The target is a bacterial tRNA-specific adenosine deaminase.

Target sequence: MSQFEKDQYFMELAISEAEKAVLIDEVPVGAVLLLGDKVLSTAHNARISTFDPTGHAEILAIRKAAQTIKNYRLTGASLYVTVEPCPMCFGAIMEARVTEVVFSVREPRSGVMGSLYDLQNDPRWSHKIIVREGILDGPVQELLRNFFLKKRLGPQDHL

Starting binder sequence: MEEELLRMRDEVADLPGGAALAIYVREYIASKGSSPETRERILRIIAWQYEWLTDYPDYGDAF

Here is the predicted structure of the unmutated complex.
């Protein structure tokens, strides 16, 4: 499989995780973390349901993967996430020594890997991250659009 | 085209995240002479961010 075909496959898994978040009224962000060809973890946003302001998909995926291999360093890992990482998640990615980050859509208010900043491109970091973006951005945009449309109408408006 | 992009940039300049759209409008203008595929990709990014900044003002707080 080409790198592009691998990226599509694993981003589809991340989208499947994001869809689970919709079921519990969480913003549909999903993440998949690999080491080699092995999926170490999958996660979705879970801030509201767990009362955890740090409960982003990326954070939860990193935590699960670190527990699985019993190491806080995930050197060589690839992280697939449906939405561009925020500053908090970028910090976690750096601390975990994640090697590759692949994301789908940019986030203009908090994204730091192409929107507000290009933090990955600052040469002062000792750890380097390979970044790819735009994988399956159409399906992800549609998922987010549908979620936010539902939120704009509000369940309370039924009454 | 460039006139419309500059208006979109100005419309959202004071919104949270508007600075990012200004960067991409600048990138599009600077991409004269690049491949059509490259320029189309930048336009898609601009269109997406504009949609989120204008149609979903609370979206950024959800992340």
């Amino acid at each position: 499989m080409s790198q592009f075909e691998k990226d599509q496959y694993f981003m589809e898994l991340a989208i499947s995780e994001a869809e689970k978040a919709v079921l519990i009224d969480e913003v549909p962000v999903g993440a998949v973390l690999l080491l080699g060809d092995k999926v170490l973890s999958t996660a979705h946003n879970a801030r509201i349901s767990t009362f955890d302001p740090t409960g982003h998909a990326e954070i939860l995926a990193i935590r699960k993967a670190a527990q699985t291999i019993k190491n806080y360093r995930l050197t060589g890992a690839s992280l697939y996430v449906t939405v561009e990482p925020c500053p908090m998640c970028f910090g976690a990615i750096m601390e975990a020594r994640v090697t590759e980050v692949v994301f789908s859509v940019r986030e203009p208010r908090s994204g730091v890997m192409g929107s507000l900043y290009d933090l990955q491109n600052d040469p002062r970091w000792s750890h380097k991250i390979i970044v790819r973006e735009g994988i399956l951005d159409g399906p992800v945009q549609e998922l987010l659009r549908n979620f936010f449309l539902k939120k704009r109408l509000g369940p309370q408006d039924h009454l | 085209m460039e006139e419309e992009l500059l208006r979109m940039r100005d419309e959202v300049a004071d919104l949270p995240g508007g600075a990012a759209l200004a960067i991409y409008v600048r990138e599009y203008i600077a991409s004269k002479g690049s491949s059509p595929e490259t320029r189309e990709r930048i336009l898609r990014i601009i269109a997406w961010q504009y949609e989120w900044l204008t149609d979903y003002p609370d979206y950024g707080d959800a992340f």

All structures and binding outcomes described here are computed, not measured.

The first mutant carries P57S, in a loop of the binder. The starting design cannot be placed reliably on the target, so the contacts of Pro57 are unknown. Swapped into this design, P57S is predicted to impair binding. The mutant's placement is also uncertain, and no contact explains the result.

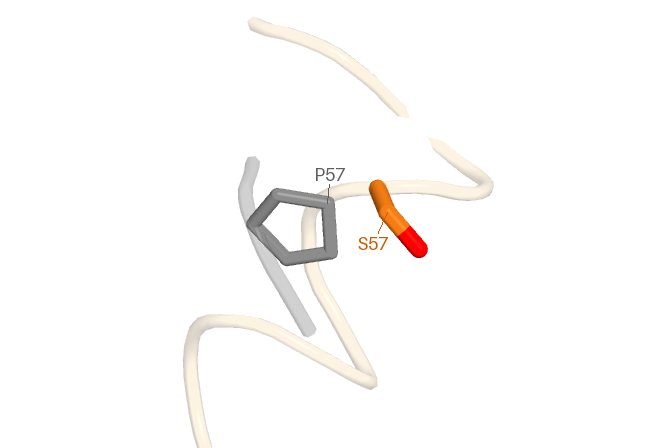
Close-up of P57S, with the old binder laid onto the new pose, the old side chain gray and the new one orange; target residues, blue elsewhere, are too distant to be drawn. Dashes in these pictures mark polar contacts in a single prediction; the text follows the consensus of the predictions, so the two can differ.

P16E replaces another binder loop proline whose partners are undefined. Predicted binding goes down. Glu16 cannot be placed either; a loss of loop rigidity is possible, but the contacts offer no evidence.

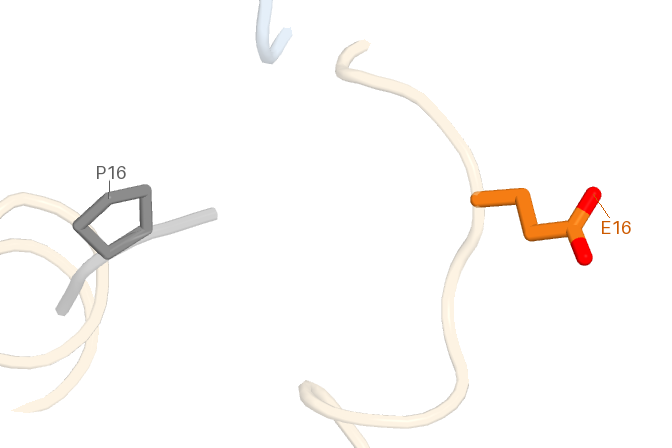
P16E, with the old binder laid onto the new pose and no target residue near enough to draw.

R44N and A62V together alter binder helices 3 and 4, again at residues without assignable contacts. In their presence, modelled binding appears about the same. The complex remains unresolved, and the starting design stays the running best.

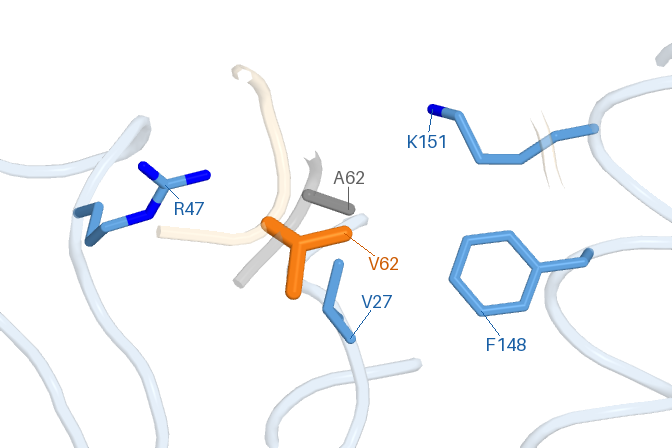
A62V with target Val27, Arg47, Phe148 and Lys151.

Y56F removes the hydroxyl from binder Tyr56, a loop residue with no established partner. Swapped into the running best, it boosts predicted binding and is carried forward. The binder now adopts a defined pose, with Phe56 lying against target Arg145 and Phe148 and its backbone hydrogen-bonded to target Arg109. A plain aromatic ring probably suits this patch because it has no polar group to strip of water.

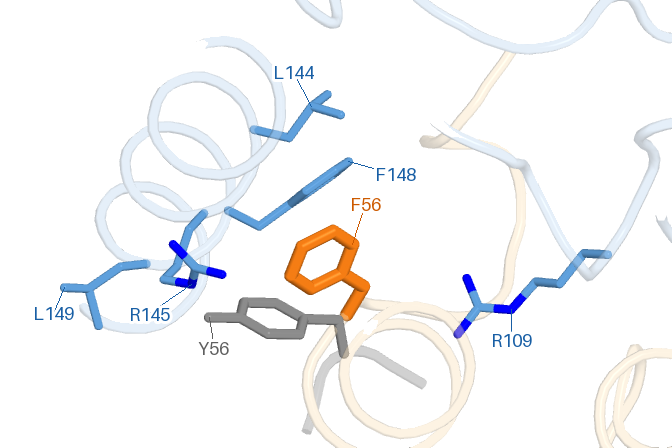
Y56F with target Arg109, Leu144, Arg145, Phe148 and Leu149.

D55E lengthens binder Asp55 in helix 3, whose backbone hydrogen-bonds to target Arg152. Computed binding goes up, and the mutation is kept. Glu55 retains that bond and adds a salt bridge to Arg152, suggesting that the extra methylene brings the charges within reach. Elsewhere, binder Glu27 pairs with target Arg106, which may also contribute.

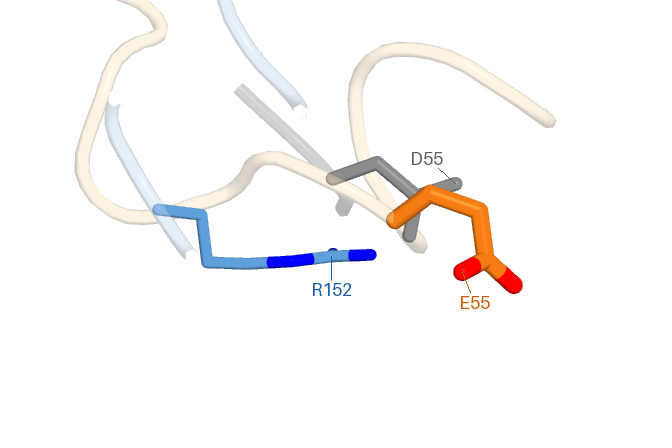
D55E with target Arg152.

P16N changes binder Pro16, which rests against target Arg109 and hydrogen-bonds to it through the backbone. With asparagine present, predicted binding appears essentially unaffected, and proline stays. Asn16 preserves both interactions, which likely explains the tolerance.

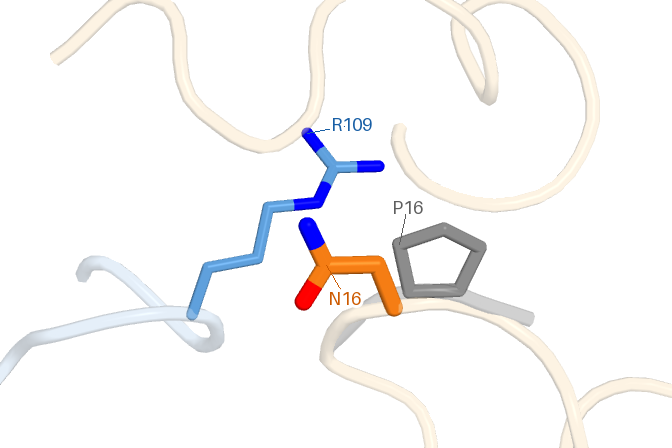
P16N with target Arg109.

A20W enlarges binder Ala20, a helix 2 residue that sits against target Pro108. Placed in the running best, it is predicted to impair binding severely. The mutant has no dependable pose, plausibly because an indole cannot fit the space that a methyl group occupies.

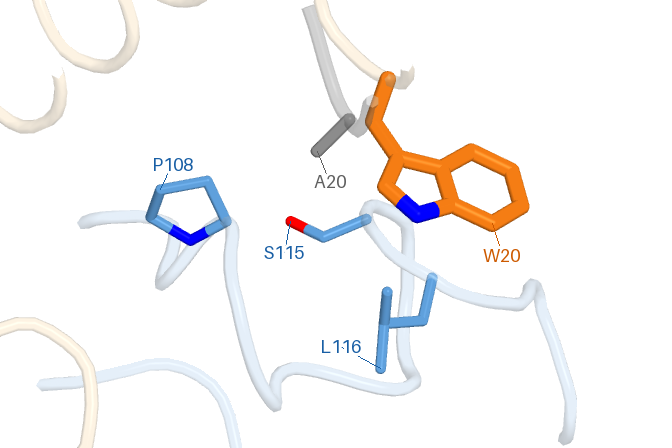
A20W with target Pro108, Ser115 and Leu116.

F63W alters the binder's terminal Phe63, which nestles among target Val27, Val29, Val83, Glu107, Leu144 and Phe148, with its backbone bonded to target Arg47. Modelled binding goes down. The pose shifts, and Trp63 keeps Val27, Phe148 and Arg47 but trades the other partners for target Ile48 and Lys151. The mostly nonpolar pocket seems too tight for the larger ring.

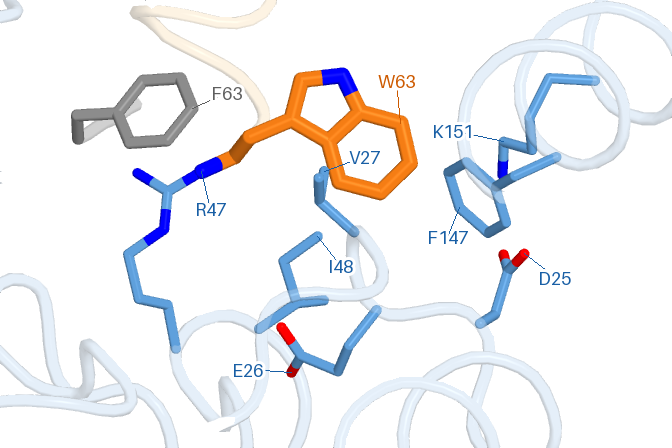
F63W, with the old binder laid onto the new pose, among target residues including Val27, Arg47, Ile48 and Lys151.

D61Y replaces binder Asp61 in helix 4, which contacts target Arg109 and forms a salt bridge with it. In the presence of tyrosine, computed binding appears little changed, and the mutation is not kept. The binder shifts, and Tyr61 only grazes target Arg47. The salt bridge therefore looks dispensable, although other rearrangements may compensate.

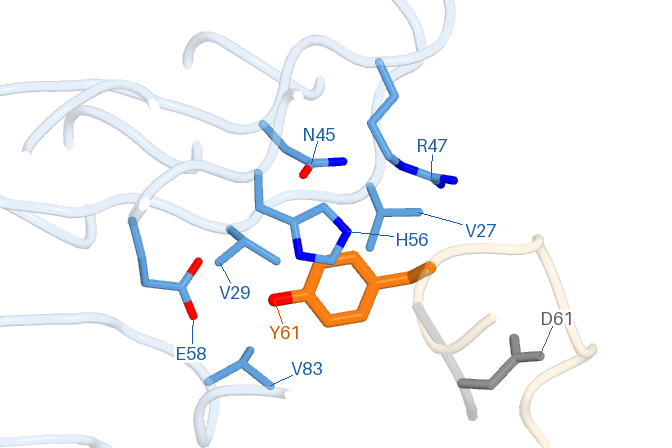
D61Y, with the old binder laid onto the new pose, near target residues including Val27, Asn45, Arg47 and His56.

P16T puts a β-branched residue at binder Pro16, the loop partner of target Arg109. Swapped into the running best, it weakens predicted binding. In a shifted pose, Thr16 still touches Arg109 but lacks the backbone hydrogen bond. Because the tolerated asparagine keeps that bond, backbone geometry may matter more here than the proline ring itself.

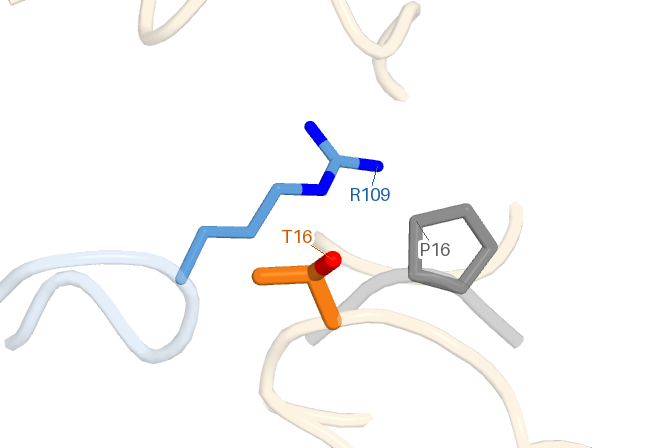
P16T with target Arg109.

Y24L changes binder Tyr24 in helix 2, which lies over target Arg106 and Ser115 and hydrogen-bonds to the serine. Predicted binding stays about level, and tyrosine is retained. Leu24 makes only marginal contact with Arg106, while binder Ala20 gains packing against Ser115 and binder Trp48 against target Val105. These gains may offset the missing ring.

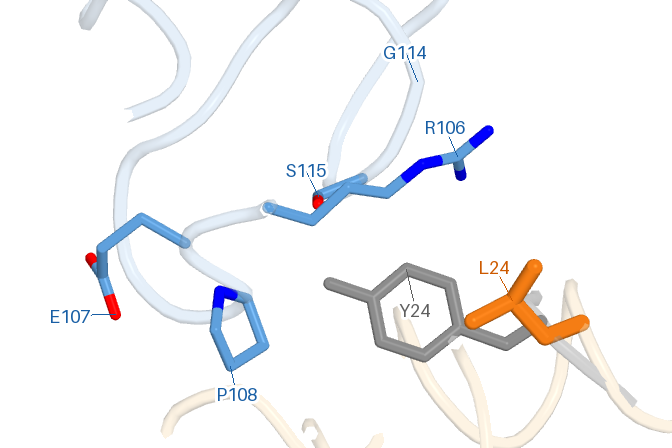
Y24L with target Arg106, Glu107, Pro108, Gly114 and Ser115.

The next mutant combines A20Y and W48Q. Binder Ala20 touches target Pro108, while Trp48 in binder helix 3 covers target Gln141, Leu144 and Arg145. With both mutations present, modelled binding appears greatly diminished. No reliable complex emerges. Crowding at position 20 and lost aromatic surface at 48 are both plausible causes, and the pair does not separate them.

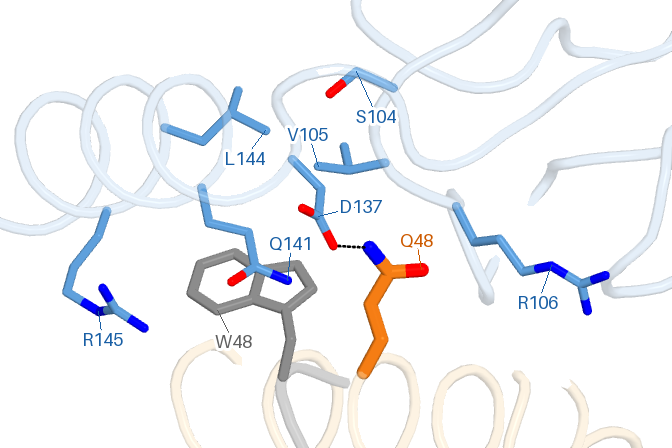
W48Q with target residues including Val105, Gln141, Leu144 and Arg145.

R41V and P57W alter binder Arg41, which leans on target Glu133 from helix 3, and binder Pro57, which brushes target Arg109. Introduced into the running best, they sharply reduce predicted binding. The pose becomes uncertain, so the contacts cannot assign the loss to either mutation, although the result is consistent with P57S in suggesting a structural role for the proline.

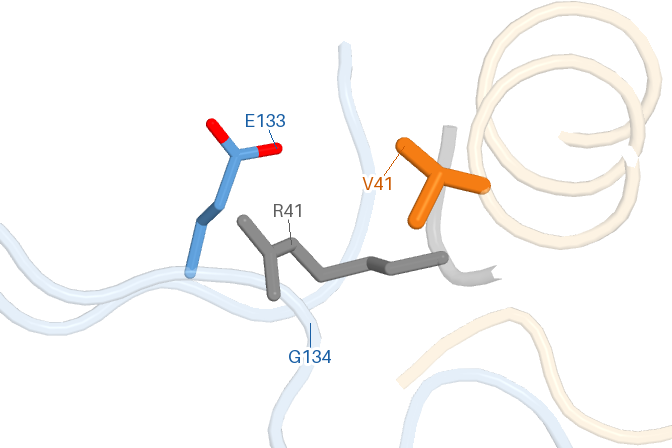
R41V, with the mutant laid onto the earlier design's pose, beside target Glu133 and Gly134.

A20Y is next paired with R44H. Binder Ala20 adjoins target Pro108, and binder Arg44 forms a salt bridge with target Asp137. Computed binding goes down. Tyr20 contacts target Leu116 instead of Pro108, and His44 replaces the charge pair with hydrogen bonds to target Asp137 and Gln141. Either the added bulk or the lost charge could be responsible.

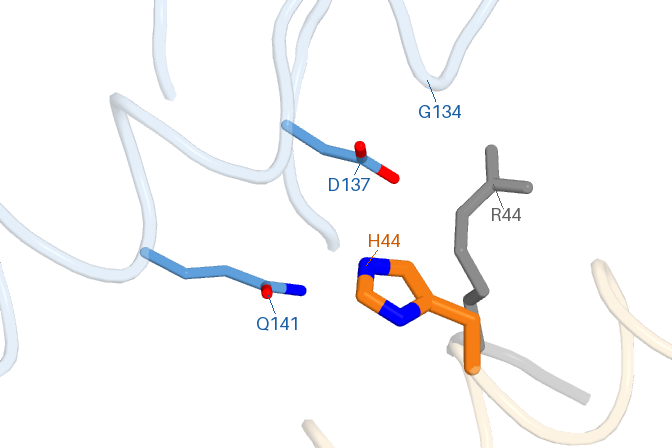
R44H with target Gly134, Asp137 and Gln141.

E27Q and R44Y neutralize binder Glu27 in helix 2 and binder Arg44, the salt-bridge partners of target Arg106 and Asp137, respectively. In their presence, predicted binding appears diminished. Gln27 has no persistent partner, while Tyr44 lies against Asp137 and hydrogen-bonds to it and to target Gln141. Neutral hydrogen bonds may substitute poorly for charge pairs, but neither mutation is tested alone.

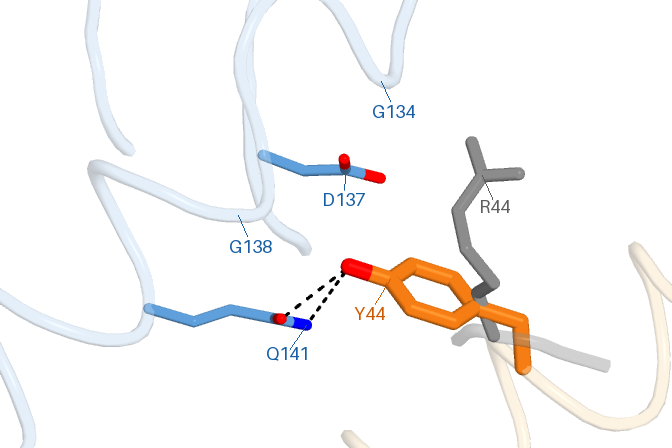
R44Y with target Gly134, Asp137, Gly138 and Gln141.

L53I and A62G change binder Leu53, which skims target Pro108 from helix 3, and binder Ala62, which touches target Phe148 and bonds to target Arg47 through its backbone. Swapped into the running best, the pair leaves modelled binding much as it is and is not retained. As the pose shifts, Ile53 settles against Pro108 and gains a backbone bond to target Arg109, whereas Gly62 keeps Arg47 but loses Phe148. The effects may cancel.

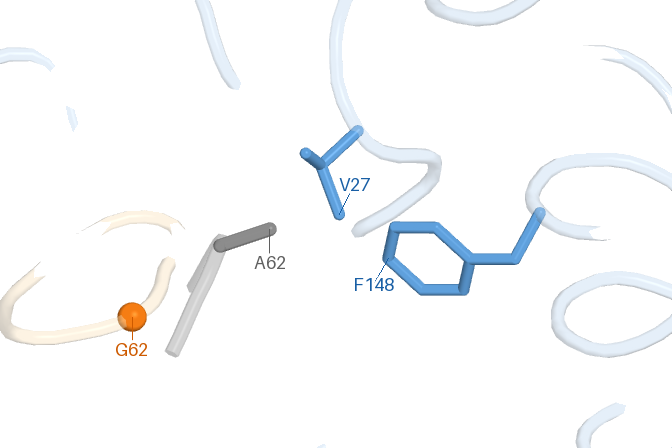
A62G with target Val27 and Phe148.

I23K introduces a charge at binder Ile23 in helix 2, which only lightly contacts target Gly114, Ser115 and Leu116. Predicted binding goes up, and this mutant becomes the running best. Lys23 hydrogen-bonds to the backbone of Gly114 and forms a salt bridge with target Asp118. Its long, amine-tipped side chain likely suits this polar loop better than isoleucine does. The gain comes even though binder Glu27 loses its bridge to target Arg106.

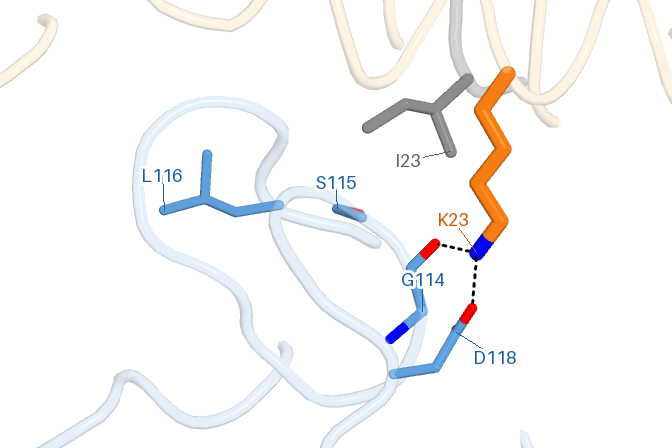
I23K with target Gly114, Ser115, Leu116 and Asp118.

A20L places a larger aliphatic group at binder Ala20, now seated against target Pro108 and Ser115. In the presence of leucine, computed binding appears diminished. Leu20 contacts target Ser115 and Leu116 but leaves Pro108, and binder Gln49 loses its hydrogen bond to Ser115. Together with the tryptophan and tyrosine mutants, this suggests that helix 2 needs a small residue here to approach closely.

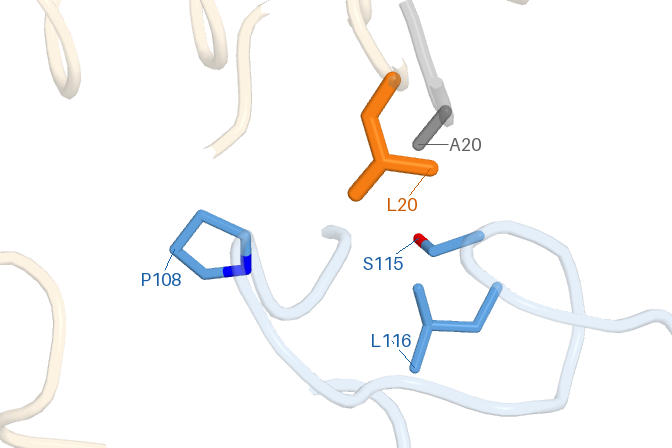
A20L with target Pro108, Ser115 and Leu116.

W48Y and Q49V alter neighbors in binder helix 3. Trp48 now contacts target Val105, Gln141 and Leu144 and hydrogen-bonds to the backbone of target Arg106; Gln49 touches target Pro108 and bonds to target Ser115. Swapped into the running best, the pair boosts predicted binding and is kept. Tyr48 preserves the tryptophan's interactions except with Leu144, Val49 stays against Pro108, and binder Tyr24 takes over the bond to Serine 115. The smaller side chains may fit more snugly, though neither can be credited alone.

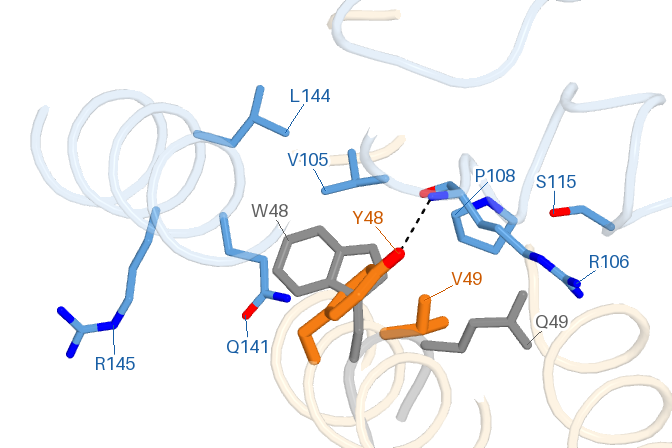
W48Y and Q49V with target residues including Val105, Arg106, Pro108, Ser115 and Gln141.

The best design overall carries I23K, W48Y, Q49V, D55E and Y56F, and is predicted to bind far better than the start, with a well-defined interface.

Final binder sequence: MEEELLRMRDEVADLPGGAALAKYVREYIASKGSSPETRERILRIIAYVYEWLTEFPDYGDAF

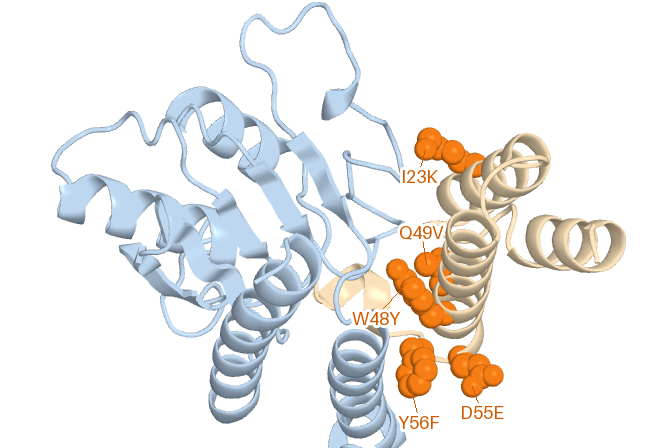
The final complex, with the target pale blue, the binder pale orange and the side chains that differ from the start shown as orange spheres.

The predictions favor a binder that covers the target's nonpolar surface with suitably sized aromatic rings. Binder Phe56 lies against target Phe148 and Leu149, and binder Phe63 fills the pocket lined by target Val27, Val29 and Val83. Binder Trp52 and Tyr59, neither of them varied, join the favored Tyr48 and Val49 pair around target Val105 and Pro108. Binder position 20 does best as alanine, and position 16 as a residue that keeps the backbone bond to target Arg109.

Around this core, the predictions favor long side chains of complementary charge: binder Lys23 for target Asp118 and, less certainly, binder Arg44 for target Asp137. Glutamate is preferred at binder position 55, although only its backbone bond to target Arg152 persists in the final model. Changes to avoid in the binder are bulk at 20, tryptophan at 63, tyrosine at 56, threonine or glutamate at 16, and probably the loss of Pro57.